Interviewer: The target is a bacterial four-helix bundle protein, possibly one domain of a larger chain, and the binder is a 91-residue miniprotein.

Target sequence: MIYNLHMSETKESLEKRLKLFCFEIVKLTRSLPKTEENKIFGRQIIRSASSIGANYAEAVYGQTRQEFLHCMSISRKETNETLYWLEMILFVNPGYNIKINPLLEENKQILKIFISSIKTIHKNNSK

Starting binder: SREEALREVIRQYRRFLRRNGFGGRNPRASNLDAATRLVQLLEQHGIPVTADIVLRALRAVFPDPEDAETIFLIIVIHFPDLREKFLDELN

Structure prediction before any mutation:
Amino acid sequence: MIYNLHMSETKESLEKRLKLFCFEIVKLTRSLPKTEENKIFGRQIIRSASSIGANYAEAVYGQTRQEFLHCMSISRKETNETLYWLEMILFVNPGYNIKINPLLEENKQILKIFISSIKTIHKNNSK
Amino acid sequence: SREEALREVIRQYRRFLRRNGFGGRNPRASNLDAATRLVQLLEQHGIPVTADIVLRALRAVFPDPEDAETIFLIIVIHFPDLREKFLDELN
């Protein structure tokens, strides 16, 4: 099945949006040539991408502020890591830019959400 | 009036939080449950779900402003209608 998703146009809860992003990452890795670097990078990006949503779920289904902040911080870190692996995969598969560029853009939008949440916390707390 | 409806939302929301032990030893509600319930109550009473109204309600019920902030963040990032406005305001 050809998957043609405009990630920025998805009107879903953040939880569902993060699951869809991970699904797209899995589909990308399945489409790559079976080189050793693609196997290594593929395992890394699947781990990091799936962790974004898993930690977000822990944050919102948790019951305390401490749990929320901790898990949000992990989601942001994993979003950054996933961006790194997308760039590495593109570097070693330059013909895949059409498939990868939409995922890079969605990754950056997801990161903006987490960074903006951190900015809001810092603004309200004023250290 | 709008203000009478908001006072009723705050009363019902405070009751929901107490009944579910939110912020207590044995809570039966998650952060998301608390966020979702406030949005539902506002909608049920015909009150627009805006950042200002949400903050007013949360500050009225949460003695710790950091707890209000947690629920506020979930409301503005989890639900798509508010998320776009929240991201725009931080540019």

What is the site like?

Designer: The target offers a hydrophobic patch including Leu14, Val60, Phe68 and Ile121, a loop from Gly62 to Thr64, and positive residues such as Arg17, Arg65 and Lys112. All structures and effects here come from comparing computed models, not from measurement.

Interviewer: Each candidate faces the incumbent, the best design so far. Take L32Y/T70W/L90S. Binder Leu32 rests on target Val60 and Tyr61, Thr70 on Phe68, and Leu90 on Ser116. Do you estimate that binding strengthens, weakens or holds?

Designer: It weakens, by this estimate. The binder can't be placed reliably, so crowding by the two new rings is only a guess.

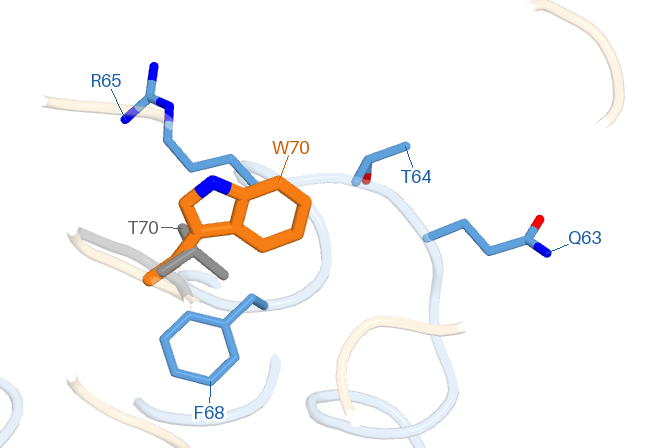
T70W near target Arg65 and Phe68, with the old side chain gray, the new one orange and target residues blue. Throughout, dashed lines are the polar contacts of just the one model drawn; some don't hold up in repeat predictions, and the text doesn't count them.

Interviewer: In the binder's tail, Phe86 touches target Ser116 and Thr120, and Asn91 hydrogen-bonds to Lys112. Say whether F86M/N91D raises predicted binding.

Designer: It doesn't; the prediction is about flat. Neither new residue keeps a steady contact, and binder Leu87 and Leu90 lose packing, suggesting the tail contributes little here.

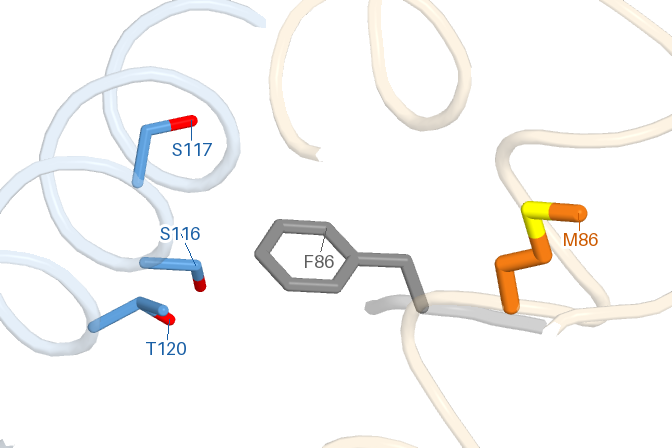
F86M near target Ser116, Ser117 and Thr120.

Interviewer: Binder Thr70 touches target Phe68, while Arg83 lies against Ile113, near the like-charged Arg17. Up, down or flat for T70D/R83Y?

Designer: Sharply down in the prediction, with no dependable pose. Burying a carboxylate against the target's Phe68 could be costly, but neither mutation is isolated.

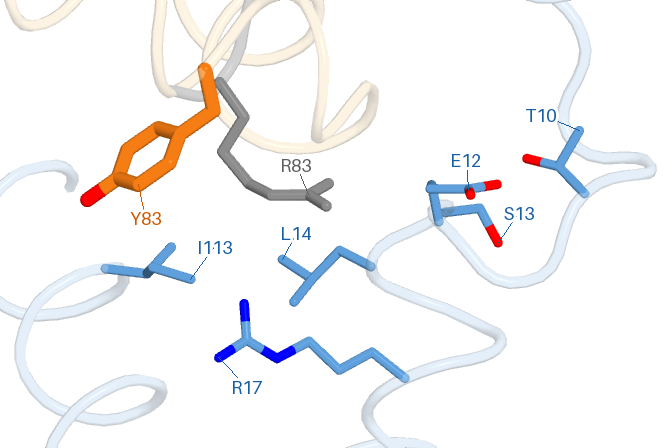
R83Y near target Leu14, Arg17 and Ile113.

Interviewer: Binder Leu32 sits on target Val60 and Tyr61, Leu87 on Lys112 and Ile113, and Asn91 bonds to Lys112. Does L32I/L87Q/N91E weaken predicted binding?

Designer: Yes, it is predicted weaker, and its placement is uncertain. Isoleucine branches closer to the backbone and glutamine is polar, so either might spoil a leucine's fit.

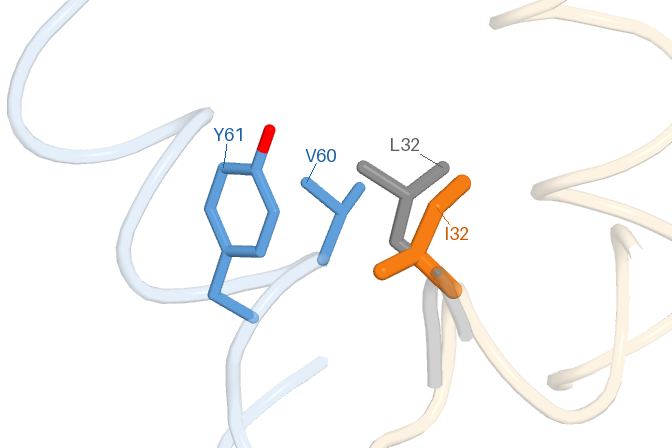
L32I beside target Val60 and Tyr61.

Interviewer: Binder Ala29 grazes target Gln63, Glu66 pairs with Arg65, and Arg83 lies by Arg17 and Ile113. Summarise the consequence of A29K/E66Y/R83D.

Designer: Reduced predicted binding. There is no trustworthy pose to read, though tyrosine cannot replace the salt bridge to the target's Arg65.

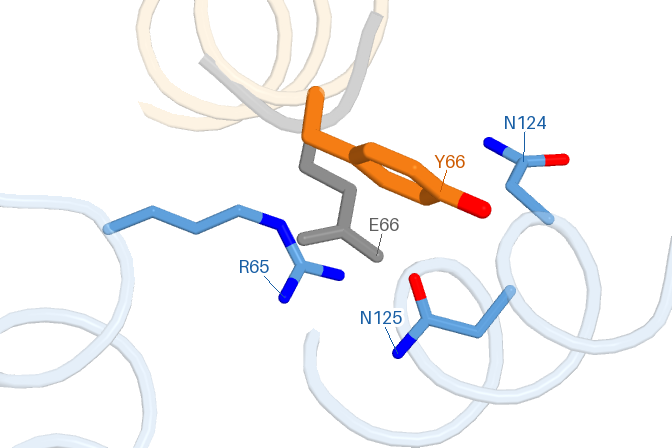
E66Y near target Arg65, Asn124 and Asn125.

Interviewer: Binder Glu69 pairs with target Arg65 and touches Ile121 and Asn124. Ile77 meets Leu14, Met72 and Ile113, and Asn91 bonds to Lys112. Your best estimate for E69L/I77L/N91D?

Designer: Binding strengthens, by this estimate, making it the incumbent. Binder Leu77 packs against target Leu14 and forms a backbone hydrogen bond with it, which His78 made before. Leu69 touches Asn124, while the binder's Asp91 and Asp64 gain salt bridges to Lys112 and Arg65. Better seating of the helix may explain it, but the three mutations share the credit.

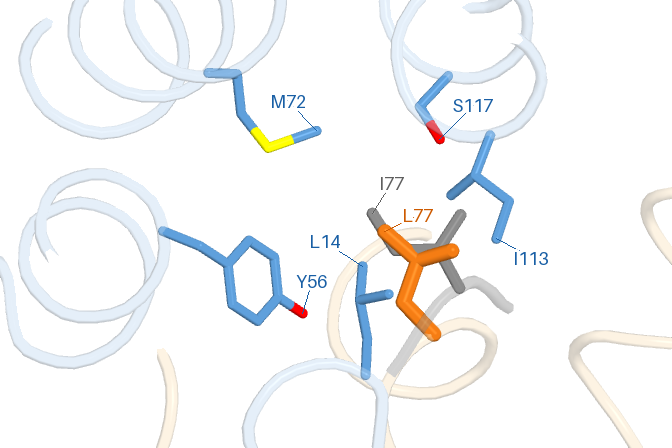
I77L among target Leu14, Tyr56, Met72 and Ile113.

Interviewer: Binder Ala29 and Glu84 only brush target Gln63 and Arg17, respectively. Say whether A29V/E84V raises predicted binding.

Designer: It does, and both are carried forward. Binder Val29 still only brushes the target and Val84 has no steady partner, so the contacts don't explain the gain.

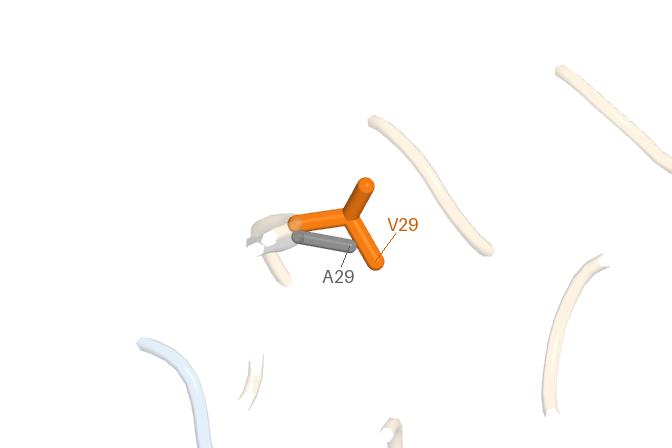
A29V, with no target residue close enough to draw.

Interviewer: Binder Pro80 rests on target Lys11 and Glu12, Phe86 grazes Ser117 and Thr120, and Asp91 pairs with Lys112. Up, down or flat for P80K/F86L/D91L?

Designer: Down, as modelled. Binder Lys80 touches target Thr10 and Lys11, while both new leucines lack steady contacts. Losing proline's rigidity or the salt bridge may contribute.

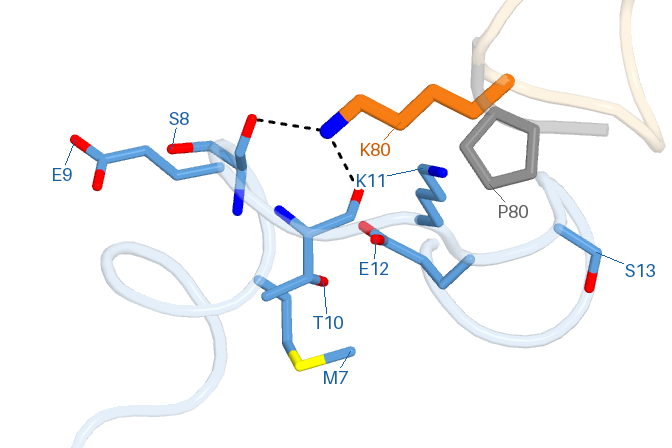
P80K beside target Thr10, Lys11 and Glu12.

Interviewer: Binder Ile74 lies on target Val60 and Phe68, Pro80 on Lys11 and Glu12, and Leu90 on Ser116. Does I74L/P80E/L90V weaken predicted binding?

Designer: Yes, it comes out weaker. Binder Leu74 keeps both partners and Val90 makes only glancing contact. Glu80 trades packing for a hydrogen bond to the target's Glu12 backbone, and binder Leu77 loses its backbone bond. Proline may help position this stretch, although neither replacement is tested alone.

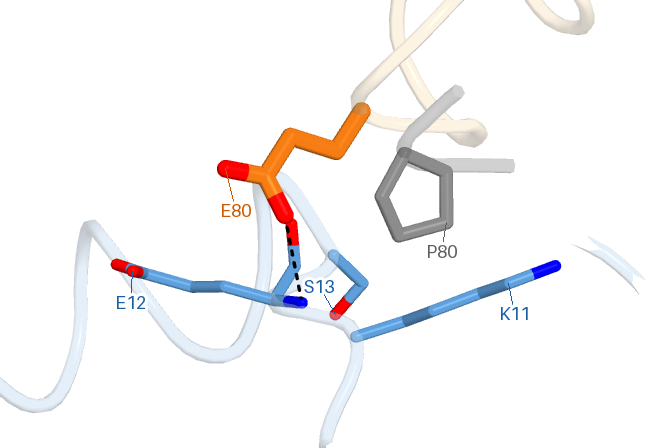
P80E beside target Lys11, Glu12 and Ser13.

Interviewer: Binder Phe22 skims target Gln63. Asp64 and Glu66 both pair with Arg65, and Glu66 also touches Asn125. Summarise F22M/D64S/E66Q.

Designer: Reduced binding is predicted. Binder Met22 still skims the target, Ser64 loses contact, and Gln66 touches target Arg65 without a salt bridge. That arginine probably needs negative partners, which polar but neutral groups cannot replace.

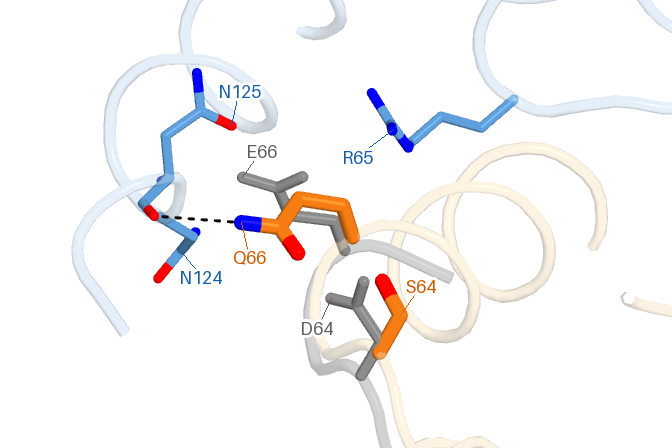
E66Q and D64S near target Arg65, Asn124 and Asn125.

Interviewer: Binder Arg25 has no steady partner, Leu87 touches target Ile113, and Asp91 pairs with Lys112. What do you estimate for R25G/L87E/D91N?

Designer: Binding weakens greatly, by this estimate. None of the new residues holds the target, and binder Asn31 slips off target Val60. Lost tail contacts could matter, as could a loop loosened by glycine.

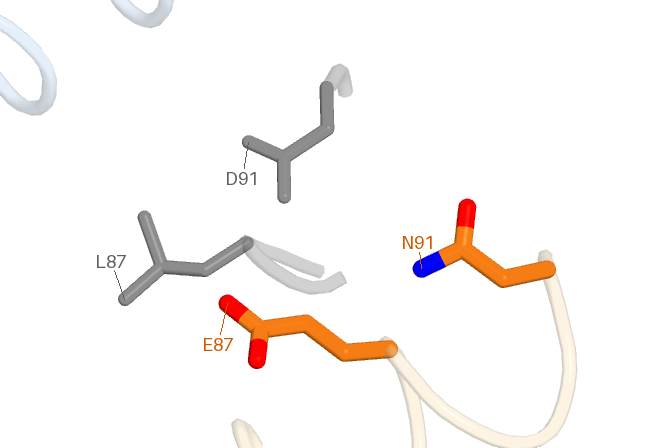
L87E and D91N, with the old binder laid onto the new pose and no target residue close enough to draw.

Interviewer: Binder Phe22 grazes target Gln63, Glu66 meets Arg65 and Asn125, and Asp81 pairs with Lys11. Say whether F22R/E66N/D81N raises predicted binding.

Designer: It doesn't; it lowers it substantially. Binder Arg22 and Asn81 have no steady contacts, and Asn66 merely touches target Arg65. Salt bridges from binder positions 64, 66 and 81 disappear. Making the binder more positive probably suits this basic site poorly.

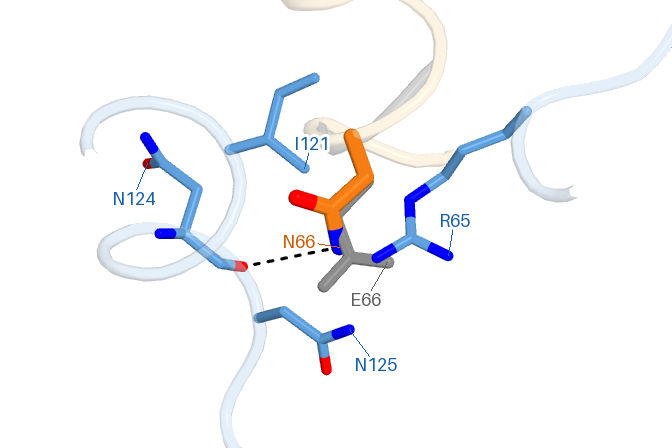
E66N near target Arg65, Ile121 and Asn124.

Interviewer: Binder Asn31 hydrogen-bonds to the target backbone at Ala59, Gly62 and Thr64. Val29 brushes Gln63, and Asp91 pairs with Lys112. Up, down or flat for V29E/N31H/D91Y?

Designer: Far down in the prediction, without a reliable pose. Asparagine's small amide both donates and accepts hydrogen bonds, and a histidine ring may not fit that loop, though the other mutations could contribute.

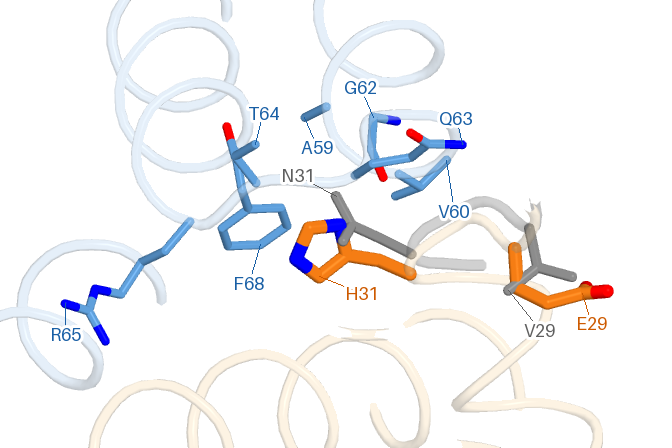
N31H and V29E near target Ala59, Gly62, Gln63 and Thr64.

Interviewer: Binder Thr70 touches target Arg65 and Phe68, Leu73 touches Ser117 and Ile121, and Lys85 has no steady partner. Does T70Y/L73T/K85F weaken predicted binding?

Designer: No, it is predicted stronger and becomes the incumbent. Binder Tyr70 spans target Thr64, Arg65, Phe68 and Ile121, and hydrogen-bonds to the Arg65 backbone. Thr73 keeps the same partners, and Phe85 has none. The tyrosine plausibly helps, perhaps with room made by the smaller threonine. Size alone seems insufficient, given the earlier tryptophan candidate. Binder Asp91 loses its salt bridge, so that looks dispensable.

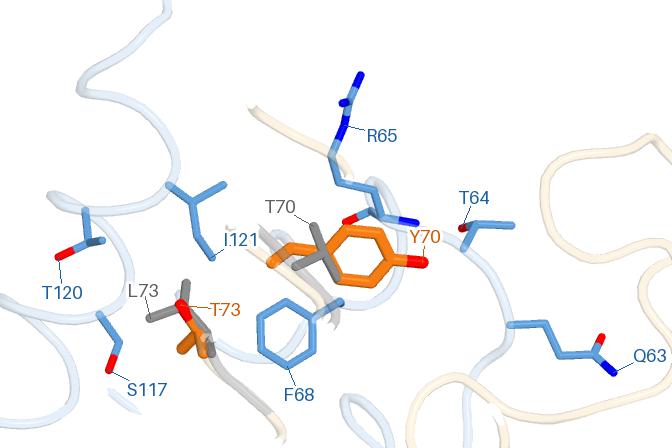
T70Y and L73T among target Arg65, Phe68, Ser117 and Ile121.

Interviewer: Binder Phe22 and His78 only graze target Gln63 and Ser13, respectively. Summarise F22A/H78K.

Designer: Reduced predicted binding. Binder Ala22 loses contact, Lys78 still grazes the target, and Tyr70 loses its hydrogen bond. The effect may be indirect, through the binder's own packing.

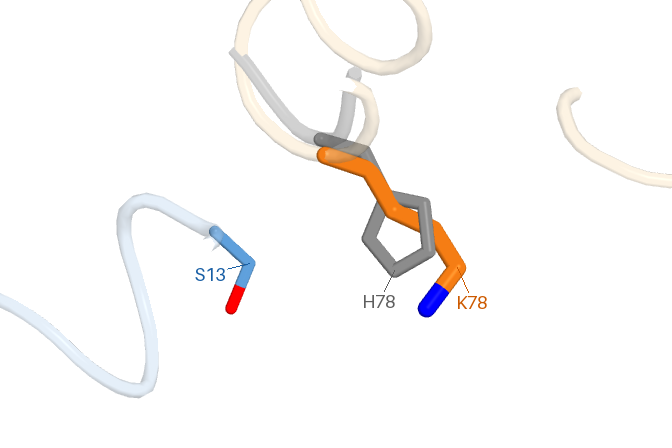
H78K near target Ser13.

Interviewer: Binder Pro27 packs against target Gln63 and bonds to it through the backbone, Asp67 pairs with Arg65, and Leu69 now rests on Thr120 and Ile121. Your estimate for P27A/D67E/L69F?

Designer: Binding weakens, by this estimate. Binder Ala27 keeps only the hydrogen bond, Glu67 keeps the salt bridge, and Phe69 moves to target Asn124. Binder Asp64 loses its salt bridge and Tyr70 loses part of its grip, suggesting that larger neighbours disturb this cluster.

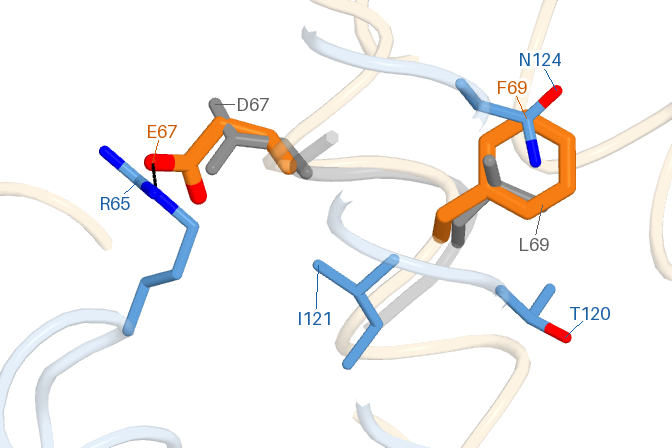
L69F and D67E near target Arg65, Thr120, Ile121 and Asn124.

Interviewer: Binder Tyr70 spans target Thr64, Arg65, Phe68 and Ile121, Thr73 touches Ser117 and Ile121, and Leu87 now has no steady partner. Say whether Y70L/T73H/L87R raises predicted binding.

Designer: It doesn't; it lowers it markedly. Binder Leu70 reaches only target Arg65 and Phe68, with no hydrogen bond. His73 adds target Thr120, and Arg87 finds no partner. Leucine probably lacks the reach and the hydroxyl that suit tyrosine here.

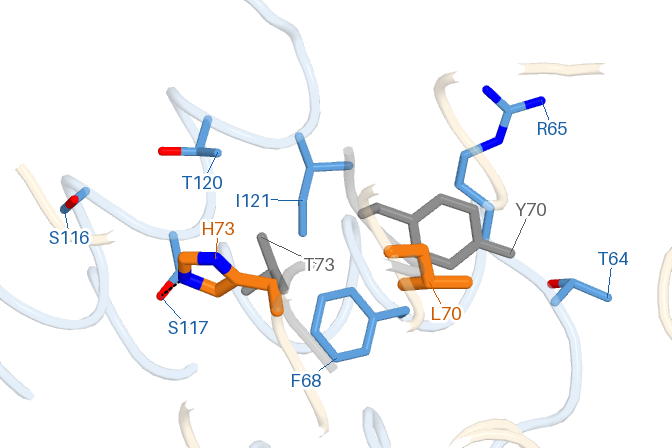
Y70L and T73H among target Arg65, Phe68, Thr120 and Ile121.

Interviewer: Binder Leu32 sits on target Val60 and Tyr61, Tyr70 bonds to Arg65's backbone beside Phe68, and Arg83 bonds to Glu12's backbone near Arg17. Up, down or flat for L32Q/Y70R/R83Y?

Designer: Steeply down, as modelled. Binder Gln32 keeps its partners, and Tyr83 keeps its bond while adding contacts with target Leu14 and Arg17. But Arg70 loses the hydrogen bond and puts positive charge beside target Arg65, a plausible penalty that outweighs those additions.

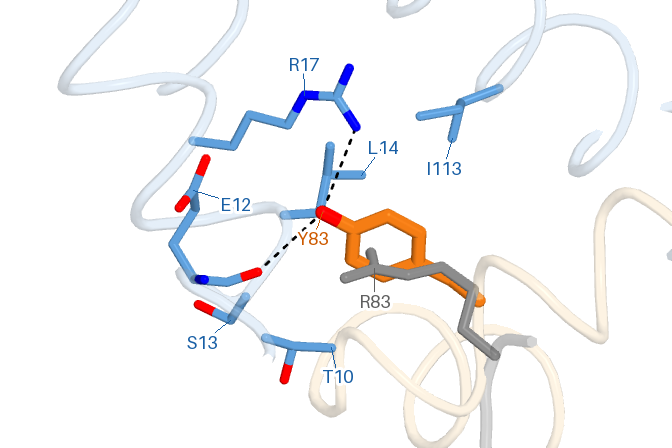
R83Y near target Glu12, Leu14 and Arg17.

Interviewer: Which design is best overall?

Designer: The incumbent carrying A29V/E69L/T70Y/L73T/I77L/E84V/K85F/N91D. Its predicted binding is far better than the starting design's, and its interface is modelled with confidence.

Final binder: SREEALREVIRQYRRFLRRNGFGGRNPRVSNLDAATRLVQLLEQHGIPVTADIVLRALRAVFPDPEDALYIFTIIVLHFPDLRVFFLDELD

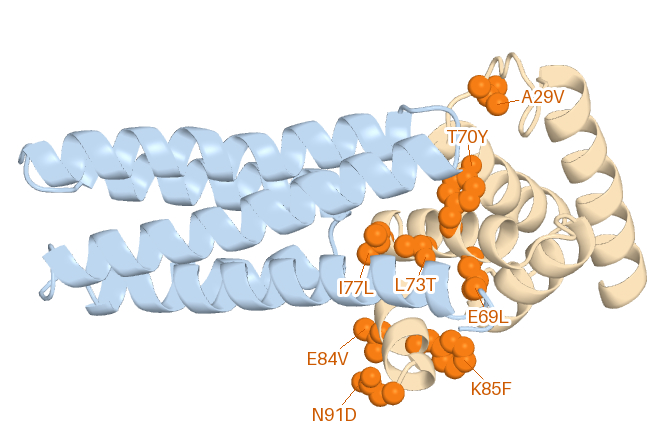
The final complex, with the target pale blue, the binder pale orange and side chains that differ from the start as orange spheres.

Interviewer: What does this target want from a binder?

Designer: The predictions favor a small amide at binder position 31 to bond with the target's loop backbone, with Leu32 against target Val60 and Tyr61. Along the binder's fourth helix, they favor Tyr70 and Ile74 over target Phe68, Leu69 and a compact Thr73 against Ile121, and Leu77 against Leu14. Acids at binder positions 64, 66 and 67 should surround target Arg65. Binder Pro27, Pro80 and Arg83 are worth keeping, even with that arginine's like-charged neighbour.

They disfavor neutralising those acids, putting either charge at binder position 70, or adding bulk at 31 and 69. Because the mutations come in groups, each single-position preference remains an inference.